Designing a minibinder against deoxyribose-phosphate aldolase

The target is deoxyribose-phosphate aldolase from Caldicellulosiruptor saccharolyticus.

Target sequence: MTKKEIAKFIDHTFLKSNATHADIKKLCDEALKYSFASVCVNPYYVKVCKEYLKDSPVKVATVVGFPLGATSMKTKIFEAKEAFEDGADEIDMVINIGALLEGNVDYVYEEIKNIVDIARGYKNKIVKVIIETSELSDQQKIEACKIVMDAGADFVKTSTGFSKSGAKYEDILLMRKVVGDKIKIKASGGIRTYEDALEMIEAGASRIGTSSGVAIVSED

Starting binder sequence: HQTEAEFEAEIAAERAEVTRAYRARFRRRMKRNGGPPTDEERREHEAELQRALDALELAFELLR

A model of the two together, with the target as the first chain:
């Protein structure tokens, strides 16, 4: 797989709390230069990214309920609406991890379904759902993937990047077994090299969330 | 709606595919490192593979 081919999988990410407009401009410049799939930014920057990337195929992704997943359902719904109104093409929402761990699967499903329904009211919007695999048992990963798929999301995604660990090769294989061809998989957290990215893609990931996009596609 | 024989064949095929994927990944990593694996690297590889196979089996059981 060539570096140009891998670039099309990359959501080029900057989600640090100390981000400035200079950081976001650099992120967008890099995404244009290397033809990444998207930039992934905090919601404050969605409008400026859409303006910067207008007339290009590079998408703008943002986050909802991020990183803890513990805001109310109504708050996440409002965040999703605002993100799409501001021009986001894609949102990466975090499930209520505590609700899943306690077995409140109906709450997790309802939250995702409501946000998917909002997305379907717009044209060509993508919902990716972060399950935070590092906090889950294998049984809980399987259950979460089923909920995400049944709620009609476009992707199930491994990690926020703010928890214990990120994407693992074994988790991508497991998630692929559960979701098959019905929804796509995004791998994120700790993916820093060309080989890291290639392994995740070979395991079944269709998107790679990383802040190391330039390093990945510039490796000698 | 699969027969039991078809289900078992699917499990065996997927276990073989995961095993091939892990072995290929391990060989690429060892080639990049420039030498044969240490005993610890082999043990880590086998443990990772076994965890992946156990998770695959669990998924088959729960999705059946």
């Amino acid at each position: 797989m060539t570096k140009k081919e891998i670039a099309k999988f990359i959501d080029h990410t900057f989600l640090k709390s100390n981000a400035t407009h200079a950081d976001i401009k650099k992120l967008c410049d890099e995404a244009l230069k290397y033809s990444f799939a998207s930039v992934c930014v905090n919601p404050y920057y969605v409008k400026v990214c859409k303006e910067y990337l207008k007339d290009s195929p590079v998408k703008v992704a943002t986050v909802v309920g991020f990183p803890l997943g513990a805001t109310s359902m109504k708050t996440k719904i409002f965040e999703a609406k605002e993100a799409f109104e501001d021009g986001a093409d894609e949102i990466d929402m975090v499930i209520n991890i505590g609700a899943l761990l306690e077995g409140n699967v109906d709450y997790v499903y309802e939250e995702i379904k409501n946000i998917v329904d909002i997305a379907r009211g717009y044209k060509n919007k993508i919902v990716k759902v972060i399950i935070e695999t590092s906090e889950l048992s294998d049984q809980q990963k399987i259950e979460a993937c089923k909920i995400v798929m049944d709620a009609g999301a476009d992707f199930v995604k491994t990690s926020t990047g703010f928890s214990k660990s990120g994407a693992k090769y074994e988790d991508i294989l497991l998630m692929r077994k559960v979701v098959g061809d019905k929804i796509k998989i995004k791998a994120s957290g700790g993916i820093r090299t060309y080989e890291d990215a290639l392994e995740m893609i070979e395991a079944g990931a269709s998107r790679i969330g990383t802040s190391s996009g330039v390093a990945i596609v510039s490796e000698d | 709606h699969q027969t039991e024989a078809e289900f078992e064949a699917e499990i065996a095929a997927e276990r073989a595919e995961v095993t091939r994927a892990y072995r290929a990944r391990f060989r690429r990593r060892m080639k990049r490192n420039g030498g044969p694996p240490t005993d610890e690297e082999r043990r880590e590889h086998e443990a990772e593979l076994q965890r992946a196979l156990d998770a695959l089996e669990l998924a088959f059981e729960l999705l059946r």

All structures and mutation outcomes here are computed predictions rather than measurements.

1. Does predicted binding go up, go down or stay flat when Glu14, on the starting binder's first helix, is mutated to Phe? Down, by a wide margin. Glu14 only grazes the target's Lys177, yet with Phe there the binder cannot be placed reliably. No contacts are available to explain this, though a bulky ring may suit the spot less well than an acid. The starting design remains the current lead, on which each trial builds and against which it is judged.

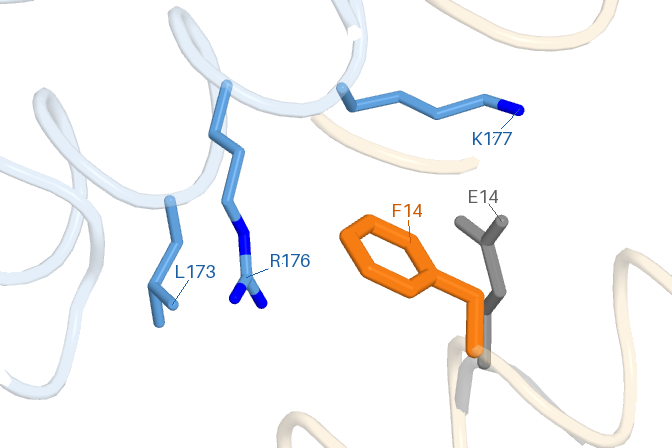
Glu14 to Phe, with the old side chain in gray, the new one in orange, and target residues Leu173, Arg176 and Lys177 in blue. Dashes in these pictures mark polar contacts in a single prediction; the text goes by what most predictions agree on, which may be fewer bonds.

2. What does Leu56 to Ile, on the binder's second helix, do to the predicted strength of the complex? It strengthens it. Both side chains rest against the target's Lys177, so the contacts do not explain the gain. Ile branches closer to the backbone and may fit better along the lysine's hydrocarbon stem. This variant becomes the current lead.

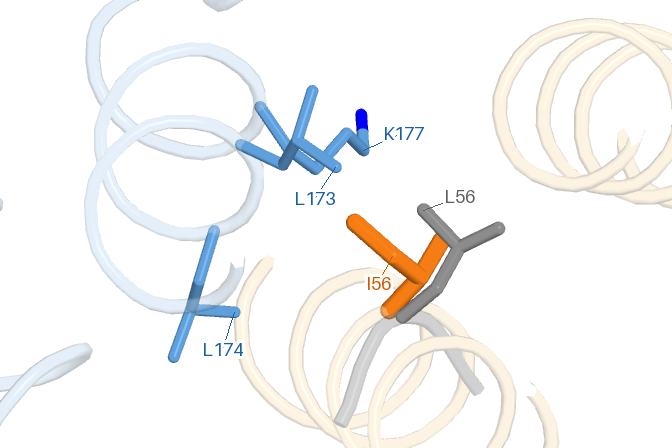
Leu56 to Ile, with target residues Leu173, Leu174 and Lys177.

3. Do Ala55 to Asn and Phe60 to Glu, both on the second helix, leave predicted binding intact? No, they impair it. Asn55 keeps alanine's contact with the target's Leu174 and adds a hydrogen bond to its Asp138. Glu60 lies against target Lys177, as Phe did, and forms a salt bridge with it. However, binder Ile56 loses Lys177 and binder Leu58 loses target Gln139. The polar gains may not repay the lost packing, but neither mutation can be blamed alone, and both are dropped.

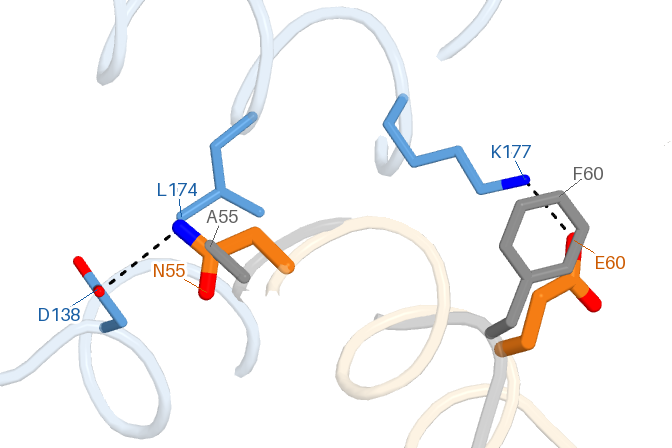
Ala55 to Asn and Phe60 to Glu, with target residues Asp138, Leu174 and Lys177.

4. Is Ala59 to Ile predicted to be affinity-enhancing, affinity-reducing or neutral? Strongly affinity-reducing. Ala59, on the second helix, sits against the target's Ile142, and the variant has no dependable bound arrangement. A likely reading is that the surfaces meet closely here, leaving room for a methyl group but not a larger, branched side chain. Ala59 stays.

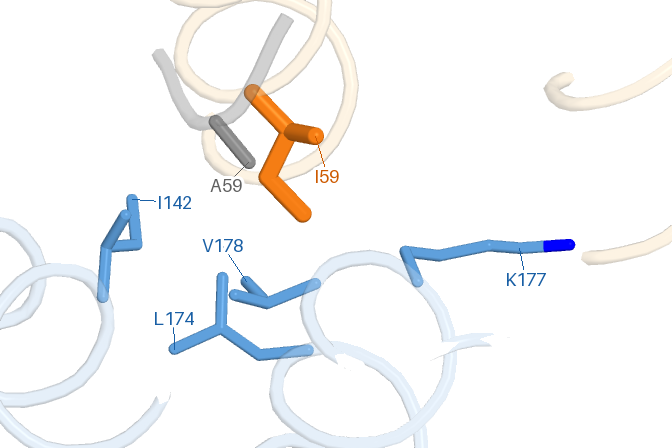
Ala59 to Ile, with target residues Ile142, Leu174, Lys177 and Val178.

5. In which direction, if any, does Arg29 to Val move predicted binding? Downward. Arg29, on the first helix, forms a salt bridge with the target's Glu199, which the short, uncharged Val hardly reaches. Losing that charge pair probably accounts for the decline, and the current lead keeps Arg29.

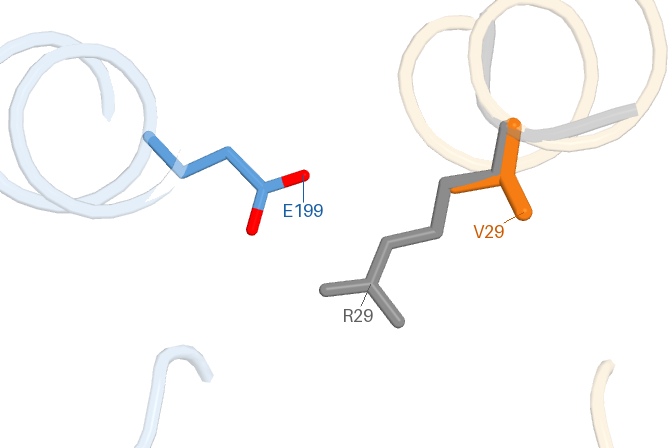
Arg29 to Val, with target residue Glu199.

6. Is the effect of Ile56 to Met on modelled affinity enhancing, neutral or detrimental? Detrimental. Ile56 leans on the target's Lys177, whereas Met finds no lasting partner. Since Ile also outperforms Leu here, hydrophobicity alone seems insufficient, and its compact, less flexible shape may be what matters. Ile56 is retained.

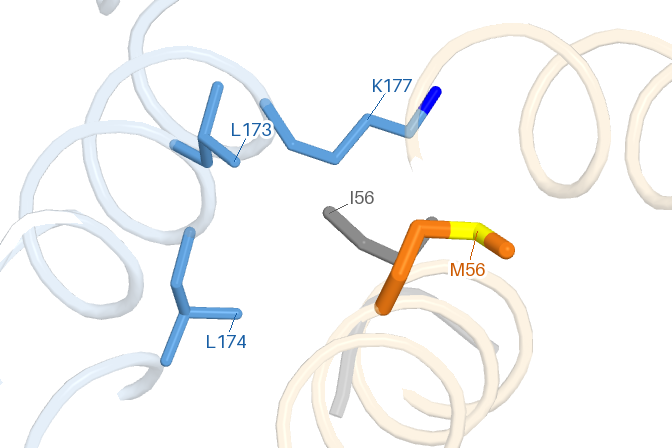
Ile56 to Met, with target residues Leu173, Leu174 and Lys177.

7. Up, down or flat: where does predicted binding go with Glu14 to Phe and Ala55 to Lys together? Far down. Phe14 now lies against the target's Arg176 and Lys177. Lys55 gives up target Leu174 and forms salt bridges with target Asp138 and Asp171, but comes near the like charge of target Lys141. Binder residues Arg32, Ile56 and Leu58 also lose packing. Phe14 is already very costly alone in trial 1, so the share due to Lys55 is unknown. Neither is kept.

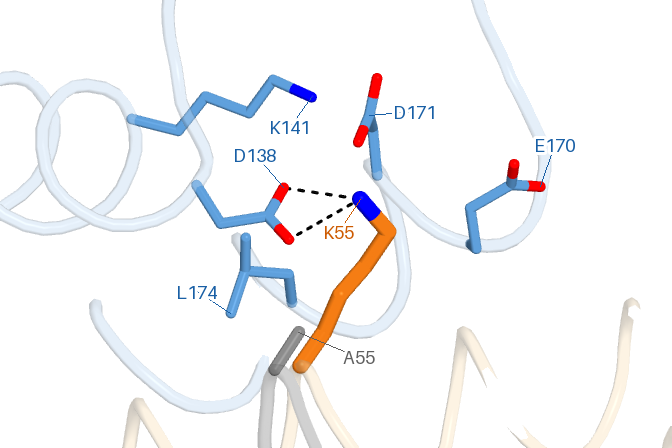
Ala55 to Lys, with target residues Asp138, Lys141, Glu170, Asp171 and Leu174.

8. What do Arg29 to Lys and Ala55 to Arg do to the computed strength of the complex? They weaken it greatly. Lys29 keeps the positive charge but loses the bridge to target Glu199, perhaps through its shorter reach. Arg55 still touches target Leu174, bridges to target Asp138 and Asp171, and hydrogen-bonds to the backbone of target Glu170. It also approaches the positive target Lys141, so repulsion or crowding may offset these gains. The two effects cannot be separated, and both mutations are discarded.

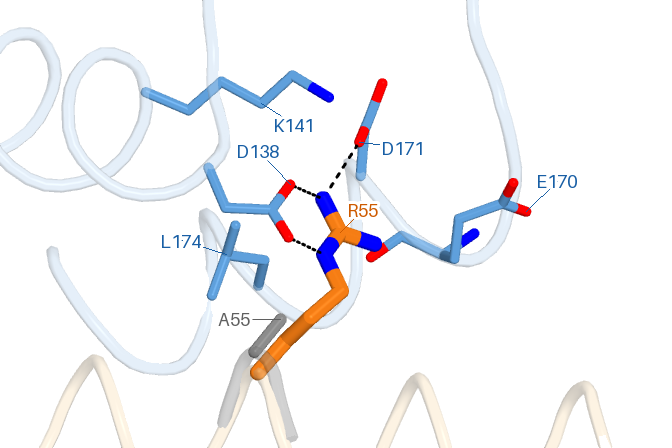
Ala55 to Arg, with target residues Asp138, Lys141, Glu170, Asp171 and Leu174.

9. Is binding expected to stay intact with Arg29 to Lys and Ile56 to Tyr? No, it is predicted to suffer. Tyr56 keeps the contact with target Lys177 and extends to target Leu173, while Lys29 again fails to hold target Glu199. The missing salt bridge is a plausible cause, in line with trial 5, but Tyr56 is not tested alone and may contribute. The current lead is unchanged.

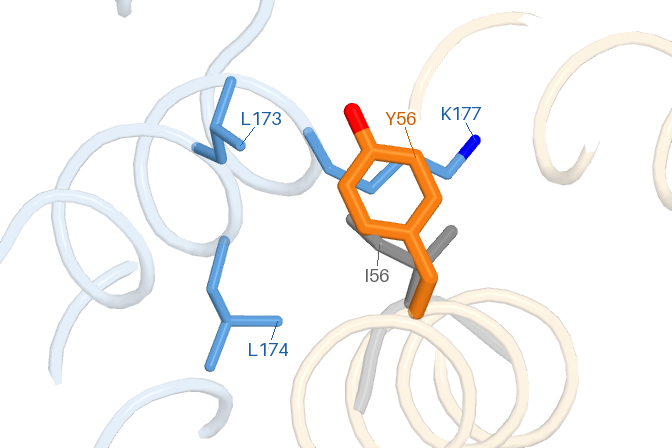
Ile56 to Tyr, with target residues Leu173, Leu174 and Lys177.

10. Does the prediction class Leu63 to Glu as affinity-enhancing, affinity-reducing or neutral? Neutral. Leu63, near the end of the second helix, nestles against the target's Lys146 and Val178, and Glu exchanges those contacts for a salt bridge with target Lys177. Elsewhere, binder Ala21 gains a backbone hydrogen bond to target Tyr169, and binder Leu62 loses target Gln139. Gains and losses appear to cancel, and Leu63 stays.

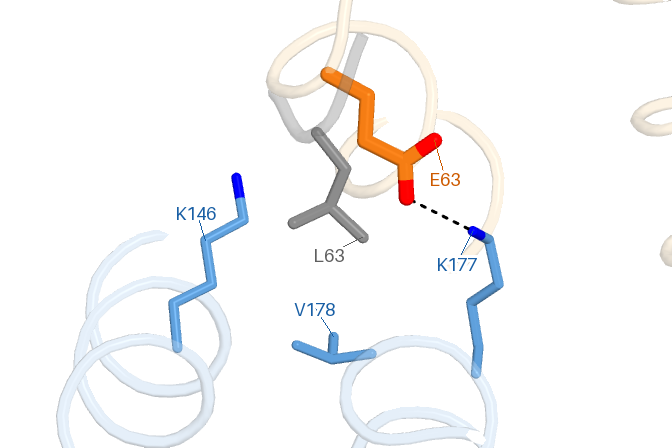
Leu63 to Glu, with target residues Lys146, Lys177 and Val178.

11. Which way, if at all, does Leu63 to Trp shift modelled binding? Sharply downward. Trp still touches the target's Lys146 but loses its Val178, and binder Leu62 again parts from target Gln139. Glu63 gives up these contacts at no clear cost, so the difference may be that the large ring fits poorly and brings no compensating salt bridge. The mutation is dropped.

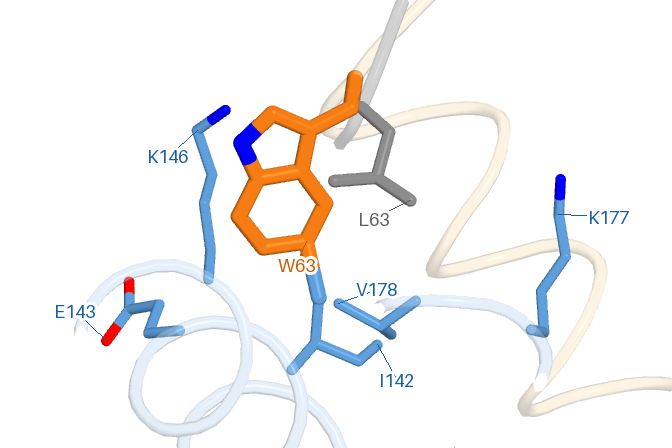
Leu63 to Trp, with target residues Ile142, Glu143, Lys146, Lys177 and Val178.

12. Are Arg32 to Met and Leu62 to Lys together enhancing, neutral or detrimental for predicted affinity? Severely detrimental. Met32, on the first helix, still meets the target's Glu195, and Lys62, on the second, still meets its Gln139 and Ile142, so the contacts offer no explanation. Placing a charge against the hydrophobic Ile142 could be costly, as could removing one beside Glu195. Neither mutation is carried forward.

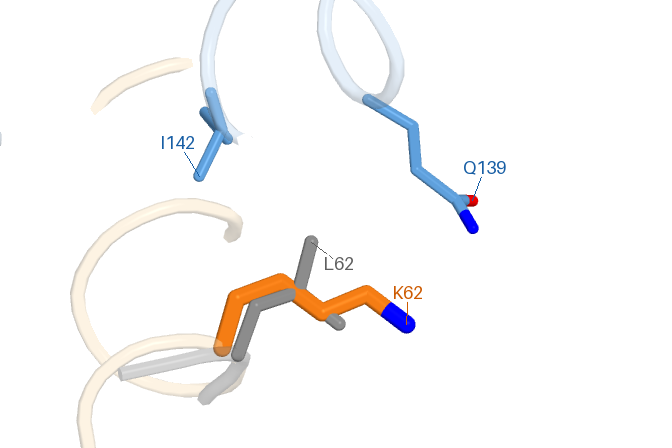
Leu62 to Lys, with target residues Gln139 and Ile142.

13. Does Tyr22 to Met send predicted binding up or down, or leave it flat? Up. Tyr22, on the first helix, rests on the target's Tyr169 and Leu173. Met keeps both and adds target Glu170, while binder Arg29 gains a salt bridge with target Asp196. The slimmer, more flexible side chain may let this helix settle more snugly. The variant, carrying Met22 and Ile56, becomes the current lead.

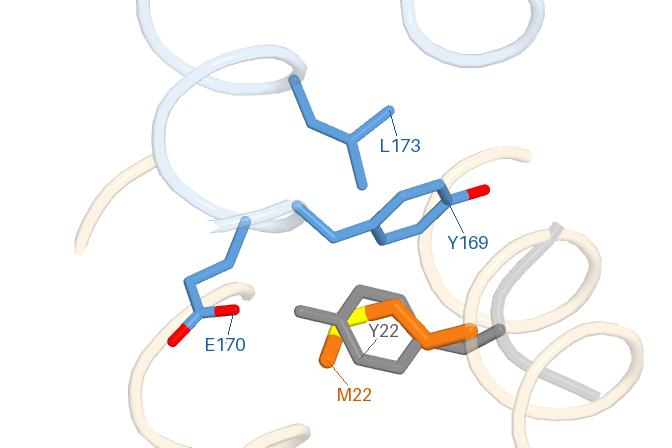
Tyr22 to Met, with target residues Tyr169, Glu170 and Leu173.

14. What does Glu8 to Asp do to the expected strength of the complex? Nothing notable. This position lies early in the first helix, where neither side chain holds a contact with the target. Shortening it while preserving its charge presumably leaves the interface undisturbed. Glu8 stays.

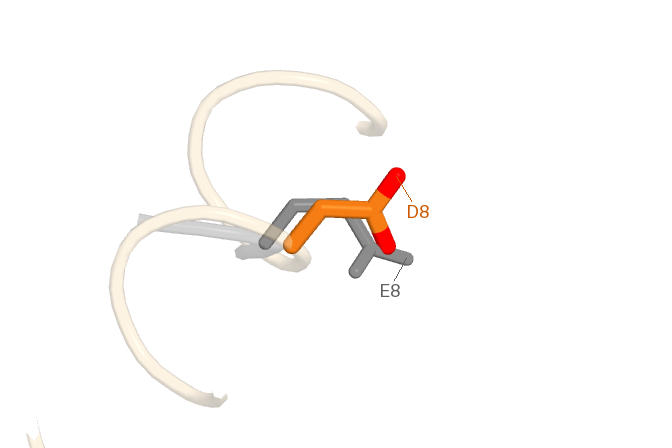
Glu8 to Asp, with no target residue near enough to be drawn.

15. Does Phe60 to Ile leave predicted binding intact? Yes, essentially untouched. Ile takes over the ring's contact with the target's Lys177, which suggests that an aromatic group is not required. Binder Glu10 and Glu14 gain contacts with that lysine, while binder Met22 loses target Leu173. With no net benefit, the current lead keeps Phe60.

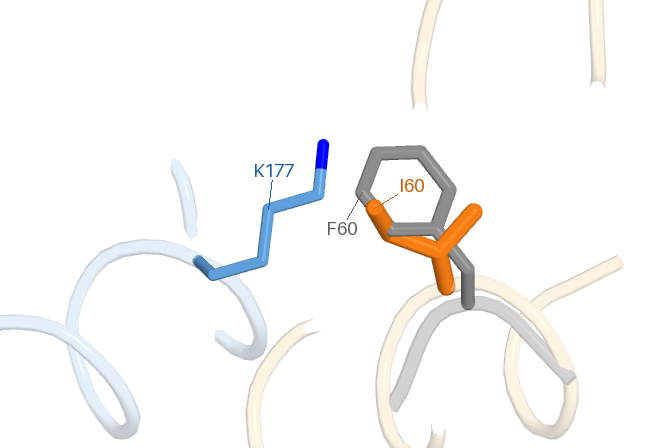
Phe60 to Ile, with target residue Lys177.

16. Is Arg32 to Met on its own modelled as affinity-enhancing, affinity-reducing or neutral? Neutral. In the current lead, Arg32 both lies against the target's Glu195 and forms a salt bridge with it. Met keeps only the packing, so that bridge seems dispensable. This points to Leu62 to Lys as the likelier cause of the loss in trial 12, although the binder there has Tyr22. Arg32 is retained.

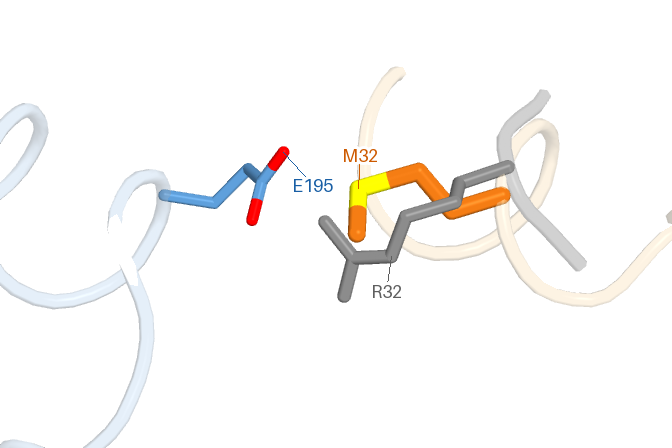
Arg32 to Met, with target residue Glu195.

17. In which direction, if any, do Ala21 to Met and Glu48 to Thr move predicted binding? Upward. On the first helix, Ala21 touches only target Tyr169, whereas Met also reaches target Leu173 and Glu202, and binder Val18 joins it on Leu173. On the second helix, Glu48 has no stable partner, but Thr rests on target Glu170. Fuller hydrophobic coverage and the removal of an acid near Glu170 could both help, and neither is isolated. Both mutations enter the current lead.

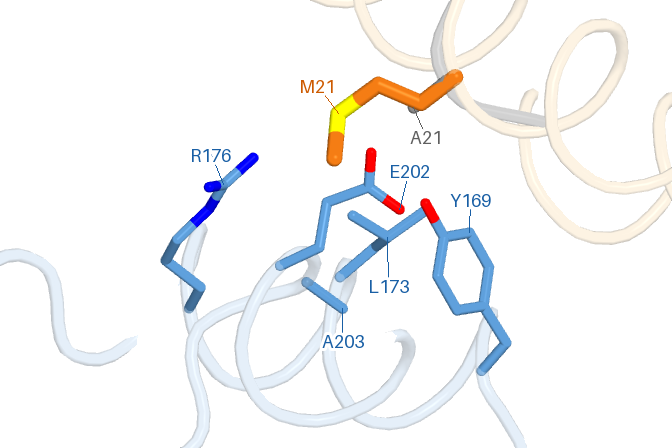
Ala21 to Met, with target residues Tyr169, Leu173, Arg176, Glu202 and Ala203.

18. Is the combination of Leu58 to Trp and Phe60 to Asp enhancing, neutral or detrimental for computed affinity? Detrimental. Trp58, on the second helix, touches the target's Gln139 and Ile142 just as Leu does, and Asp60 adds a salt bridge to the contact with target Lys177. Meanwhile, binder Val18 loses target Leu173 and binder Leu62 loses Ile142. As in trial 3, lost packing may outweigh new charge pairing, though either mutation could be responsible. Both are dropped.

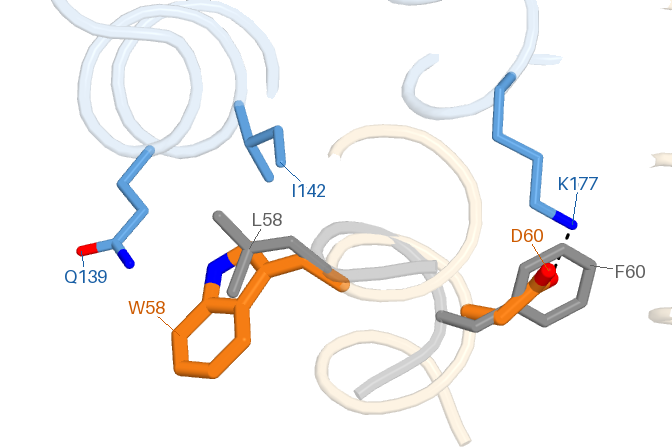
Leu58 to Trp and Phe60 to Asp, with target residues Gln139, Ile142 and Lys177.

The best design overall comes from trial 17 and carries Ala21 to Met, Tyr22 to Met, Glu48 to Thr and Leu56 to Ile. It is predicted to bind far better than the start, and its interface is modelled with confidence.

Final binder sequence: HQTEAEFEAEIAAERAEVTRMMRARFRRRMKRNGGPPTDEERREHEATLQRALDAIELAFELLR

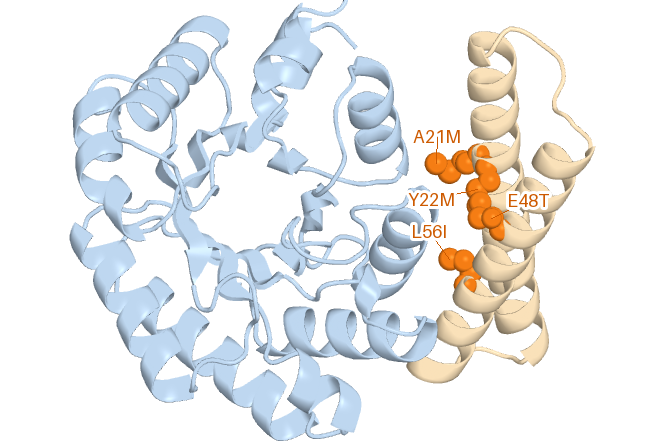
The final complex, with the target in pale blue, the binder in pale orange, and side chains that differ from the start as orange spheres.

Against this target, the predictions favor close hydrophobic packing on both helices, bordered by arginines on the first. There, flexible Met21 and Met22, together with Val18, cover the target's Tyr169 and Leu173. Binder Arg25, Arg28 and Arg29 pair with the acidic patch of target Asp196, Glu199 and Glu202. Every variant that replaces Arg29 fares worse, while Arg32 can give way to Met.

On the second helix, the predictions favor small alanines at 55 and 59, against target Leu174 and Ile142 respectively, and Ile at 56, against target Leu174 and Lys177. Leucines at 58, 62 and 63 cover target Gln139, Ile142, Lys146 and Val178, and the uncharged Thr48 sits beside target Glu170. Position 60 accepts Phe or Ile, and 63 tolerates Glu.

The predictions disfavor added bulk in the form of Phe14, Ile59 or Trp63, as well as Met at 56. Less certainly, since the evidence comes from paired mutations, they also disfavor Lys at 62, larger polar residues at 55 and acids at 60, even where these create new salt bridges.